# Recognizing a cellulase with a minibinder

The target, a fungal cellulase, presents a chemically mixed site. Aromatic rings lie among charged side chains and small polar residues, many of them in loops. A binder must cover the nonpolar faces without stranding polar groups that would otherwise be in water.

Target sequence: MKYSVTFLLALASAAHALSGQATTTRYYDGTEGACGCGFTSGNFAWQTGISSGVYTAAASQALFGDDSTWCGTGCGTCYELTSTGDSPCSSCGAGGASGESIIVMVTNLCPNSGNAQWCPAVGGTNDYGYSYHFDIMASSSALGEVLGDNPVVNFSEVACPSAATTDYDQCVCATS

Starting binder sequence: MTREEFLRRYAAQKQRQDDFQKEFNERAKGGMTRAEKEAMAQGYLAEVIPEMKELKAYARANGLKIFFAPIVP

Backbone model:
């Protein structure tokens, strides 16, 4: 059957849908990010605990949107991240959780100018040879334990769960 | 707050974050557990989040776009 469950992925399969391998890290800054999420009272709580089963991430420039620093075209896009079990270097983290997956929504930017070690520029690589990075918001107890410790992940764009799409409508960039 | 005061405080907070990231990276070279990394980052954030929120509120009220890069622990 060529119209199986994939029809439930009515997301825009852009001709340039990003997939591949990425490094990951964690961050704890729950303030409003570069997608304008968390403006209302309780900003910090929003970034740390959007609807069940979805995490948020500060993505490197190609995932966030070219050279944008605010409301990049990648804002609100969801990715499934699957741990390879390995971190990118012996001092980079313990890795782990091989084969475990989470869904992240891009809500923030990890700029190259602020962290070239981890967050590559468009067309470049980070210090570990990867062209993509997800810095995952980790201050929720549900967030930090399921993916391991800074693993390299396989990632692919997926449709956001409907609850996460509803949560994204609270973000300033949802109306741009 | 005045625009001049805003610009000074914004620059100061960006420098404070750069300094923290450098300190974090240096200590991580010596080996930190995940719990130690989290505690160090959370301690910093507890100190700076009120200032960051005030700066972002001023920026939004005045049509300015500002951004603090996340700390990468």
């Amino acid at each position: 059957m060529k119209y199986s469950v994939t029809f439930l992925l009515a997301l825009a399969s852009a001709a340039h849908a990003l997939s591949g391998q990425a490094t990951t890290t964690r961050y704890y800054d729950g303030t409003e990010g570069a997608c304008g999420c968390g403006f209302t009272s309780g900003n910090f709580a929003w970034q740390t605990g959007i609807s069940s089963g979805v995490y948020t991430a500060a993505a490197s420039q190609a995932l966030f949107g070219d050279d944008s620093t605010w409301c990049g075209t990648g804002c609100g896009t969801c990715y499934e991240l699957t741990s390879t079990g390995d971190s990118p270097c012996s001092s980079c983290g313990a890795g782990g959780a091989s084969g475990e997956s989470i869904i992240v929504m891009v809500t923030n930017l990890c700029p190259n100018s602020g962290n070239a070690q981890w967050c590559p520029a468009v067309g470049g690589t980070n210090d570990y040879g990867y062209s993509y990075h997800f810095d995952i918001m980790a201050s929720s107890s549900a967030l930090g334990e399921v993916l391991g410790d800074n693993p390299v992940v396989n990632f692919s764009e997926v449709a956001c769960p409907s609850a996460a799409t509803t949560d994204y409508d609270q973000c300033v960039c949802a109306t741009s | 707050m005045t625009r001049e005061e805003f610009l000074r405080r914004y620059a100061a907070q960006k420098q404070r974050q750069d300094d923290f990231q450098k300190e974090f990276n240096e200590r991580a070279k010596g080996g930190m557990t995940r719990a130690e990394k989290e505690a160090m980052a959370q301690g910093y954030l507890a100190e700076v989040i009120p200032e960051m929120k005030e700066l972002k509120a001023y920026a939004r009220a005045n049509g300015l776009k500002i951004f603090f890069a996340p700390i990468v622990p």

The 73-residue binder meets this site with its second helix and C-terminal loop. All structures and binding effects here are computational predictions, not experimental measurements. Mutations are always in the binder, and each variant is built on the current lead, initially the starting design.

## Q21R

For binding to the target, Q21R is predicted to be detrimental. Q21, in the first helix, only grazes target N115. A longer, charged side chain may fit poorly there, but the variant has no reliable pose to inspect.

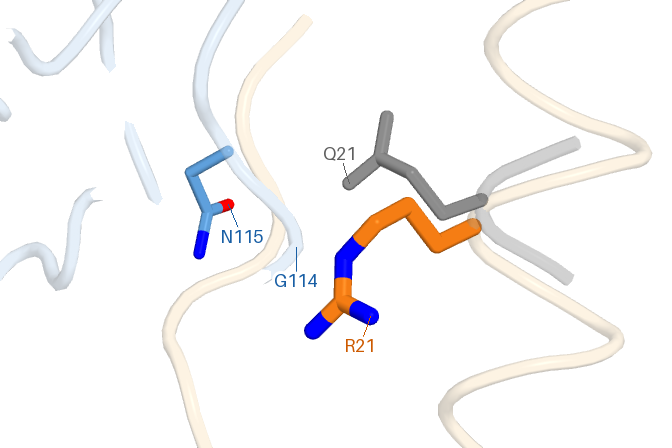
Q21R near target G114 and N115, with the old side chain gray, the new one orange and target residues blue. Each close-up shows one of several predicted models, with close polar atoms joined by dashes; only those that persist from model to model count as bonds in the text.

## I71F

Benchmarked against the current lead, I71F ranks lower for predicted binding. Loop residue I71 lightly touches target R26, Y27 and D135. The phenyl ring may be too bulky, although the variant cannot be placed with confidence.

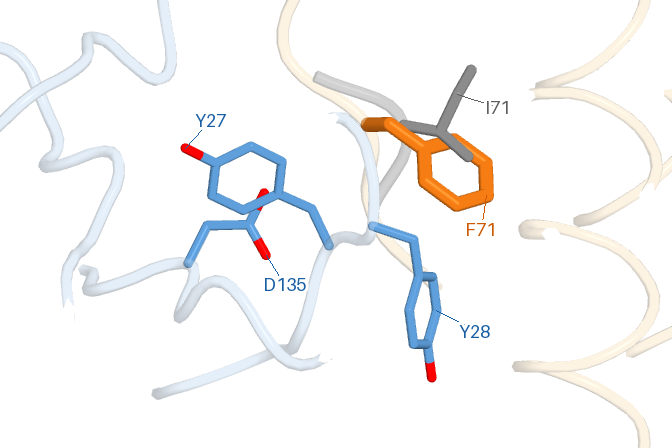
I71F laid onto the earlier pose, near target Y27, Y28 and D135.

## K56L

Consider K56L: predicted affinity is raised. In the second helix, K56 hydrogen-bonds to target T31 and the backbone of E32. Leucine gives up these bonds and rests against T31, perhaps because it is cheaper to bury than a charged amine. Elsewhere, binder E38 gains a salt bridge to target R26, and binder F67 meets target G33. This variant becomes the lead.

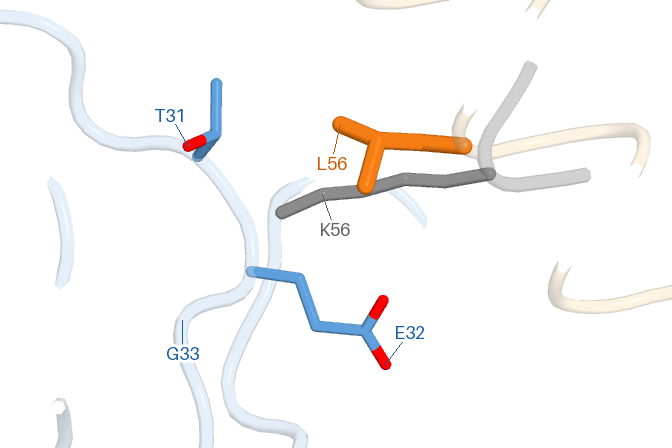
K56L beside target T31, E32 and G33.

## V72A

The modelled grip of the V72A variant tightens. In the current lead, this loop valine only brushes target T25 and R26. Alanine brushes these and also N115, W118 and D135. The smaller residue may let the loop settle closer, though such faint contacts explain little. V72A is carried forward.

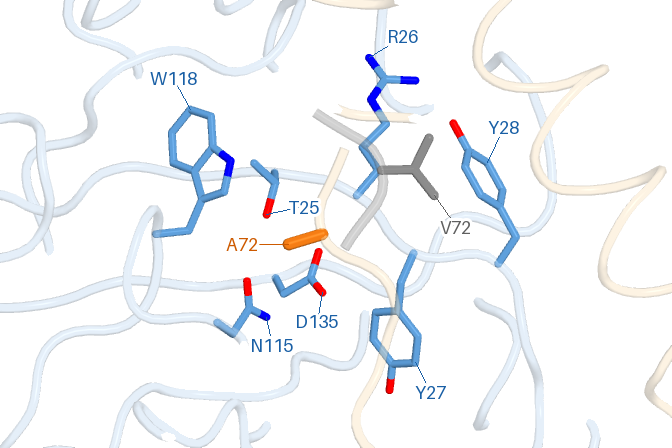
V72A near target T25, R26, N115, W118 and D135.

## A57N and I66K

Together, A57N and I66K sharply reduce predicted affinity. Helical A57 skims target T40, and loop residue I66 skims target W70. Asparagine tends to weaken helices, and lysine replaces a nonpolar side chain with a charged one. Either could matter, and no dependable pose emerges.

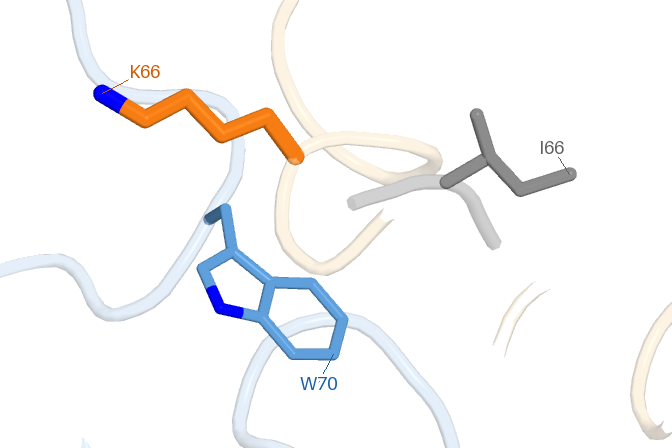
I66K laid onto the earlier pose, beside target W70.

## E38K and M52L

After E38K and M52L, computed binding deteriorates greatly. Both lie in the second helix. Position 38 still leans on target Y28, and position 52 still grazes T31. Binder I71 gains a backbone hydrogen bond to target D29, but binder L45 and L56 lose their packing on Y28 and T31. A positive charge near target R26 may be unwelcome, although M52L could also contribute.

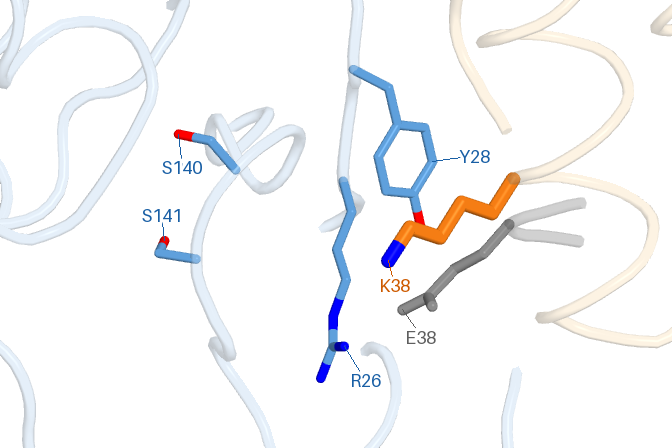
E38K near target R26, Y28, S140 and S141.

## Q17N and A72V

The pairing of Q17N and A72V is predicted to be beneficial. Position 17, in the first helix, makes no lasting target contact with either residue. The restored valine packs against target T25, W118 and D135, which alanine only brushed. Binder E38 also gains a hydrogen bond to target Y28, and binder Q42 settles on that ring.

Since removing this valine helped earlier, its value may depend on context, or Q17N may act indirectly. Both mutations enter the lead.

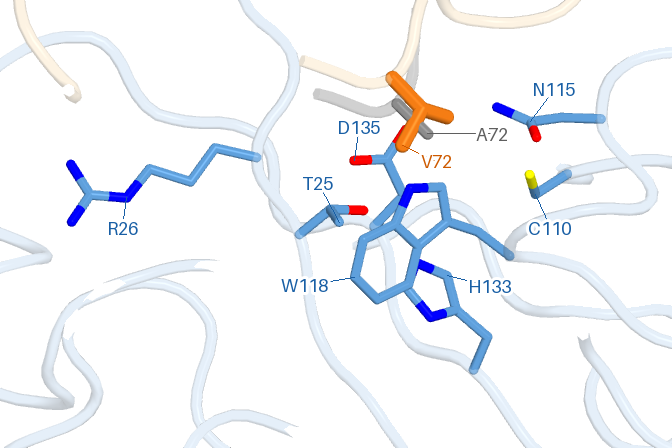
A72V near target T25, W118 and D135.

## L7D and E51K

Against the current lead, the variant with L7D and E51K ranks far lower for predicted binding. Neither L7 in the first helix nor E51 in the second engages the target steadily, and the new pose is uncertain. The altered charges might disturb the binder itself, but contacts offer no explanation.

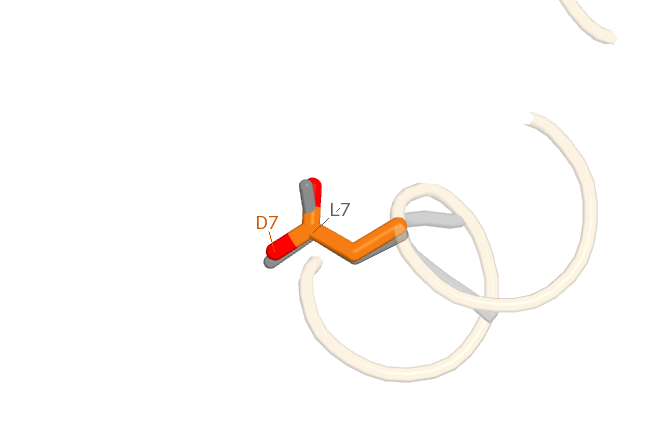
L7D laid onto the earlier pose, with no target residue close enough to draw.

## K65A

With K65A, predicted affinity is greatly lowered. Loop residue K65 lies against target W70, and the alanine variant yields no trustworthy pose. Lysine's methylene chain can cover an indole ring as a methyl group cannot, so this single mutation probably removes an important anchor.

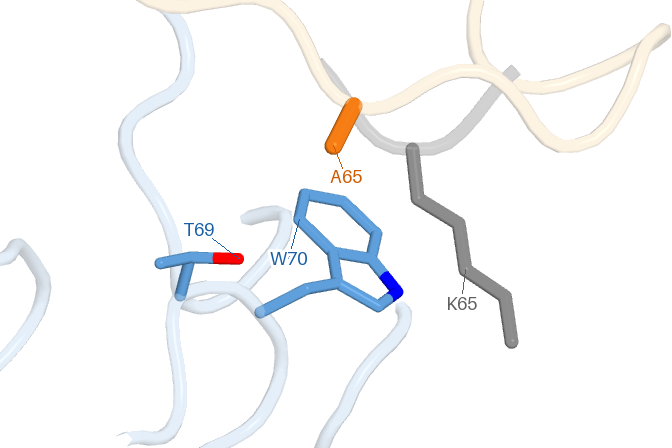
K65A beside target T69 and W70.

## E47K

The computed grip of the E47K variant neither tightens nor loosens appreciably. This second-helix position has no persistent target contact with either charge. Binder E38 loses its salt bridge to target R26 and hydrogen bond to Y28, and binder P70 leaves target C110, suggesting that these contacts are dispensable. The lead is unchanged.

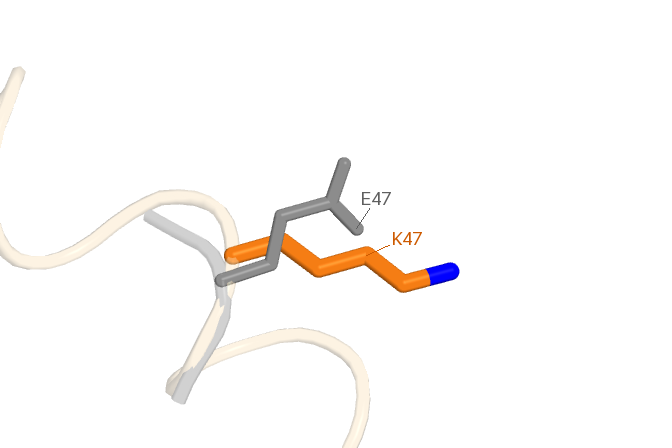
E47K, with no target residue close enough to draw.

## R60A and V72P

Combining R60A and V72P strongly reduces expected affinity. R60, in the second helix, forms a salt bridge with target E32 and lies against W70, while V72 covers target T25, W118 and D135. Alanine cannot pair with E32, and proline constrains the loop backbone. No convincing pose remains, and the two effects cannot be separated.

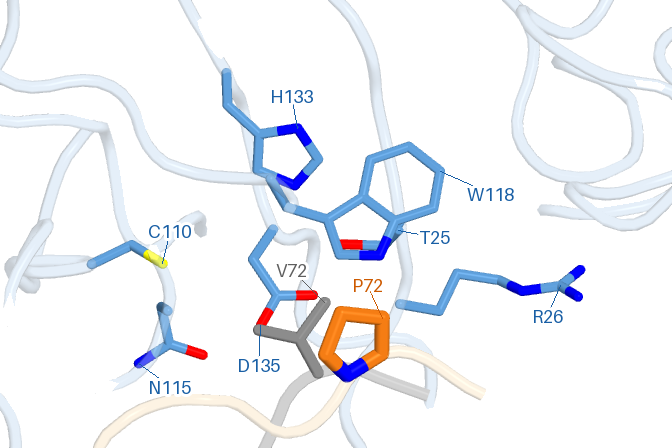
V72P near target T25, W118 and D135.

## L7D and R34Y

After L7D and R34Y, modelled binding improves. Position 7 remains out of steady contact. R34, in the second helix, forms a salt bridge with target D149 and a hydrogen bond with N150, but sits against the like charge of R26. Tyrosine instead packs on target R26, S141, G144 and D149 and hydrogen-bonds to the G144 backbone.

A neutral ring plausibly suits this patch of mixed charge, though neither mutation is tested alone. Binder K37 now approaches target R26, and the E38 and P70 contacts lost with E47K disappear here too. Both mutations are kept. Tolerance of L7D here suggests that the earlier setback arose from E51K or that particular pairing.

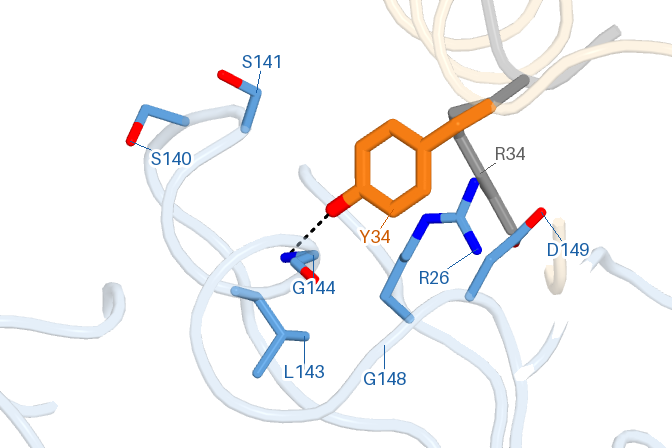
R34Y near target R26, S141, G144 and D149.

## Q42Y and L56I

For binding, Q42Y with L56I is predicted to be detrimental. In the second helix, tyrosine lies on target Y28 as glutamine did. Isoleucine keeps leucine's contact with target T31 but trades F39 for E32. Exchanging an aromatic neighbor for a carboxylate may be costly, though the larger residue at 42 could also be responsible.

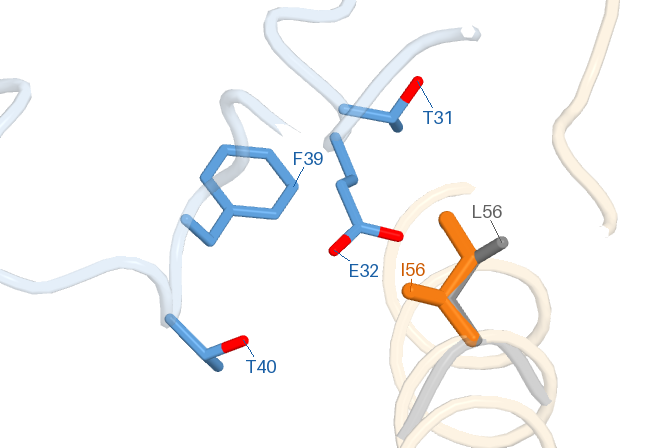
L56I near target T31, E32, F39 and T40.

## K37E and Q42N

Benchmarked against the current lead, the K37E and Q42N variant ranks much lower for predicted binding. Both positions are in the second helix. K37 hydrogen-bonds to the backbone of target C92 despite nearby R26, whereas glutamate forms a salt bridge with R26. The shorter N42 scarcely reaches target Y28, on which glutamine rested. Binder Y34 loses its hold on target G144, and binder I49 leaves D29. These losses apparently outweigh the new ion pair.

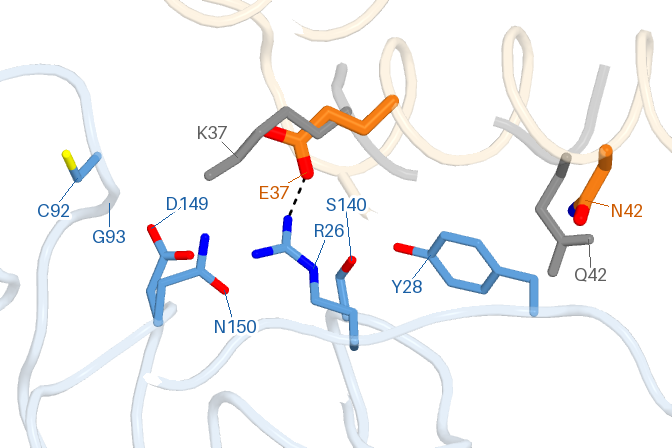
K37E and Q42N near target R26, Y28 and C92.

## K29Y and A57I

Consider K29Y with A57I: expected affinity is lowered considerably. K29, in the first helix, just touches target S91. Tyrosine packs there and hydrogen-bonds to target Q117 and W118, while position 57 has no steady contact before or after. Binder E38 gains target S141, but binder N25 and K37 lose their hydrogen bonds to target Q117 and C92, and binder I49 slips off D29. The new contacts may displace better ones, or isoleucine may disturb the second helix.

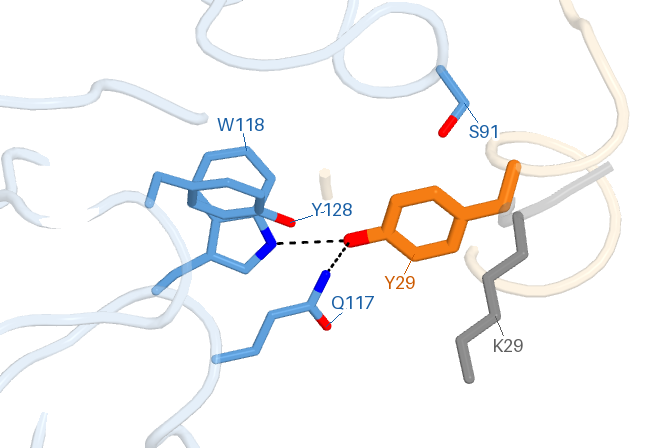
K29Y near target S91, Q117, W118 and Y128.

## What this target wants from a binder

The best design carries L7D, Q17N, R34Y and K56L, with valine restored at 72. It ranks far above the start for predicted binding, and its interface is modelled with confidence.

Final binder sequence: MTREEFDRRYAAQKQRNDDFQKEFNERAKGGMTYAEKEAMAQGYLAEVIPEMKELLAYARANGLKIFFAPIVP

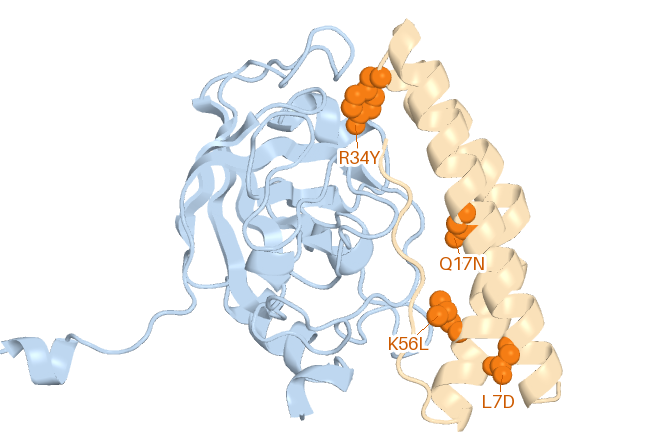
The final complex, with the target pale blue, the binder pale orange and side chains differing from the start as orange spheres.

The predictions favor covering the target's aromatic rings. Binder E38, A41, Q42 and L45 surround target Y28, and long, basic K65 and R60 lie against target W70, with R60 also pairing with E32. Nonpolar binder F67, A69, P70 and V72 meet target L109, P111, Y27 and W118, respectively. At binder position 56, leucine is preferred to lysine beside target T31. At 34, a neutral aromatic able to hydrogen-bond appears to suit target R26 and G144. Binder N25 and K37 add hydrogen bonds to target Q117 and C92.

The predictions argue against shortening binder K65, placing arginine at 21 or placing phenylalanine at 71. With less certainty, because the mutations came in pairs, they discourage enlarging A57, replacing Q42 or R60, and reversing the charges at 37, 38 or 51. A new salt bridge or hydrogen bond is a poor guide to predicted affinity when established contacts are lost alongside it.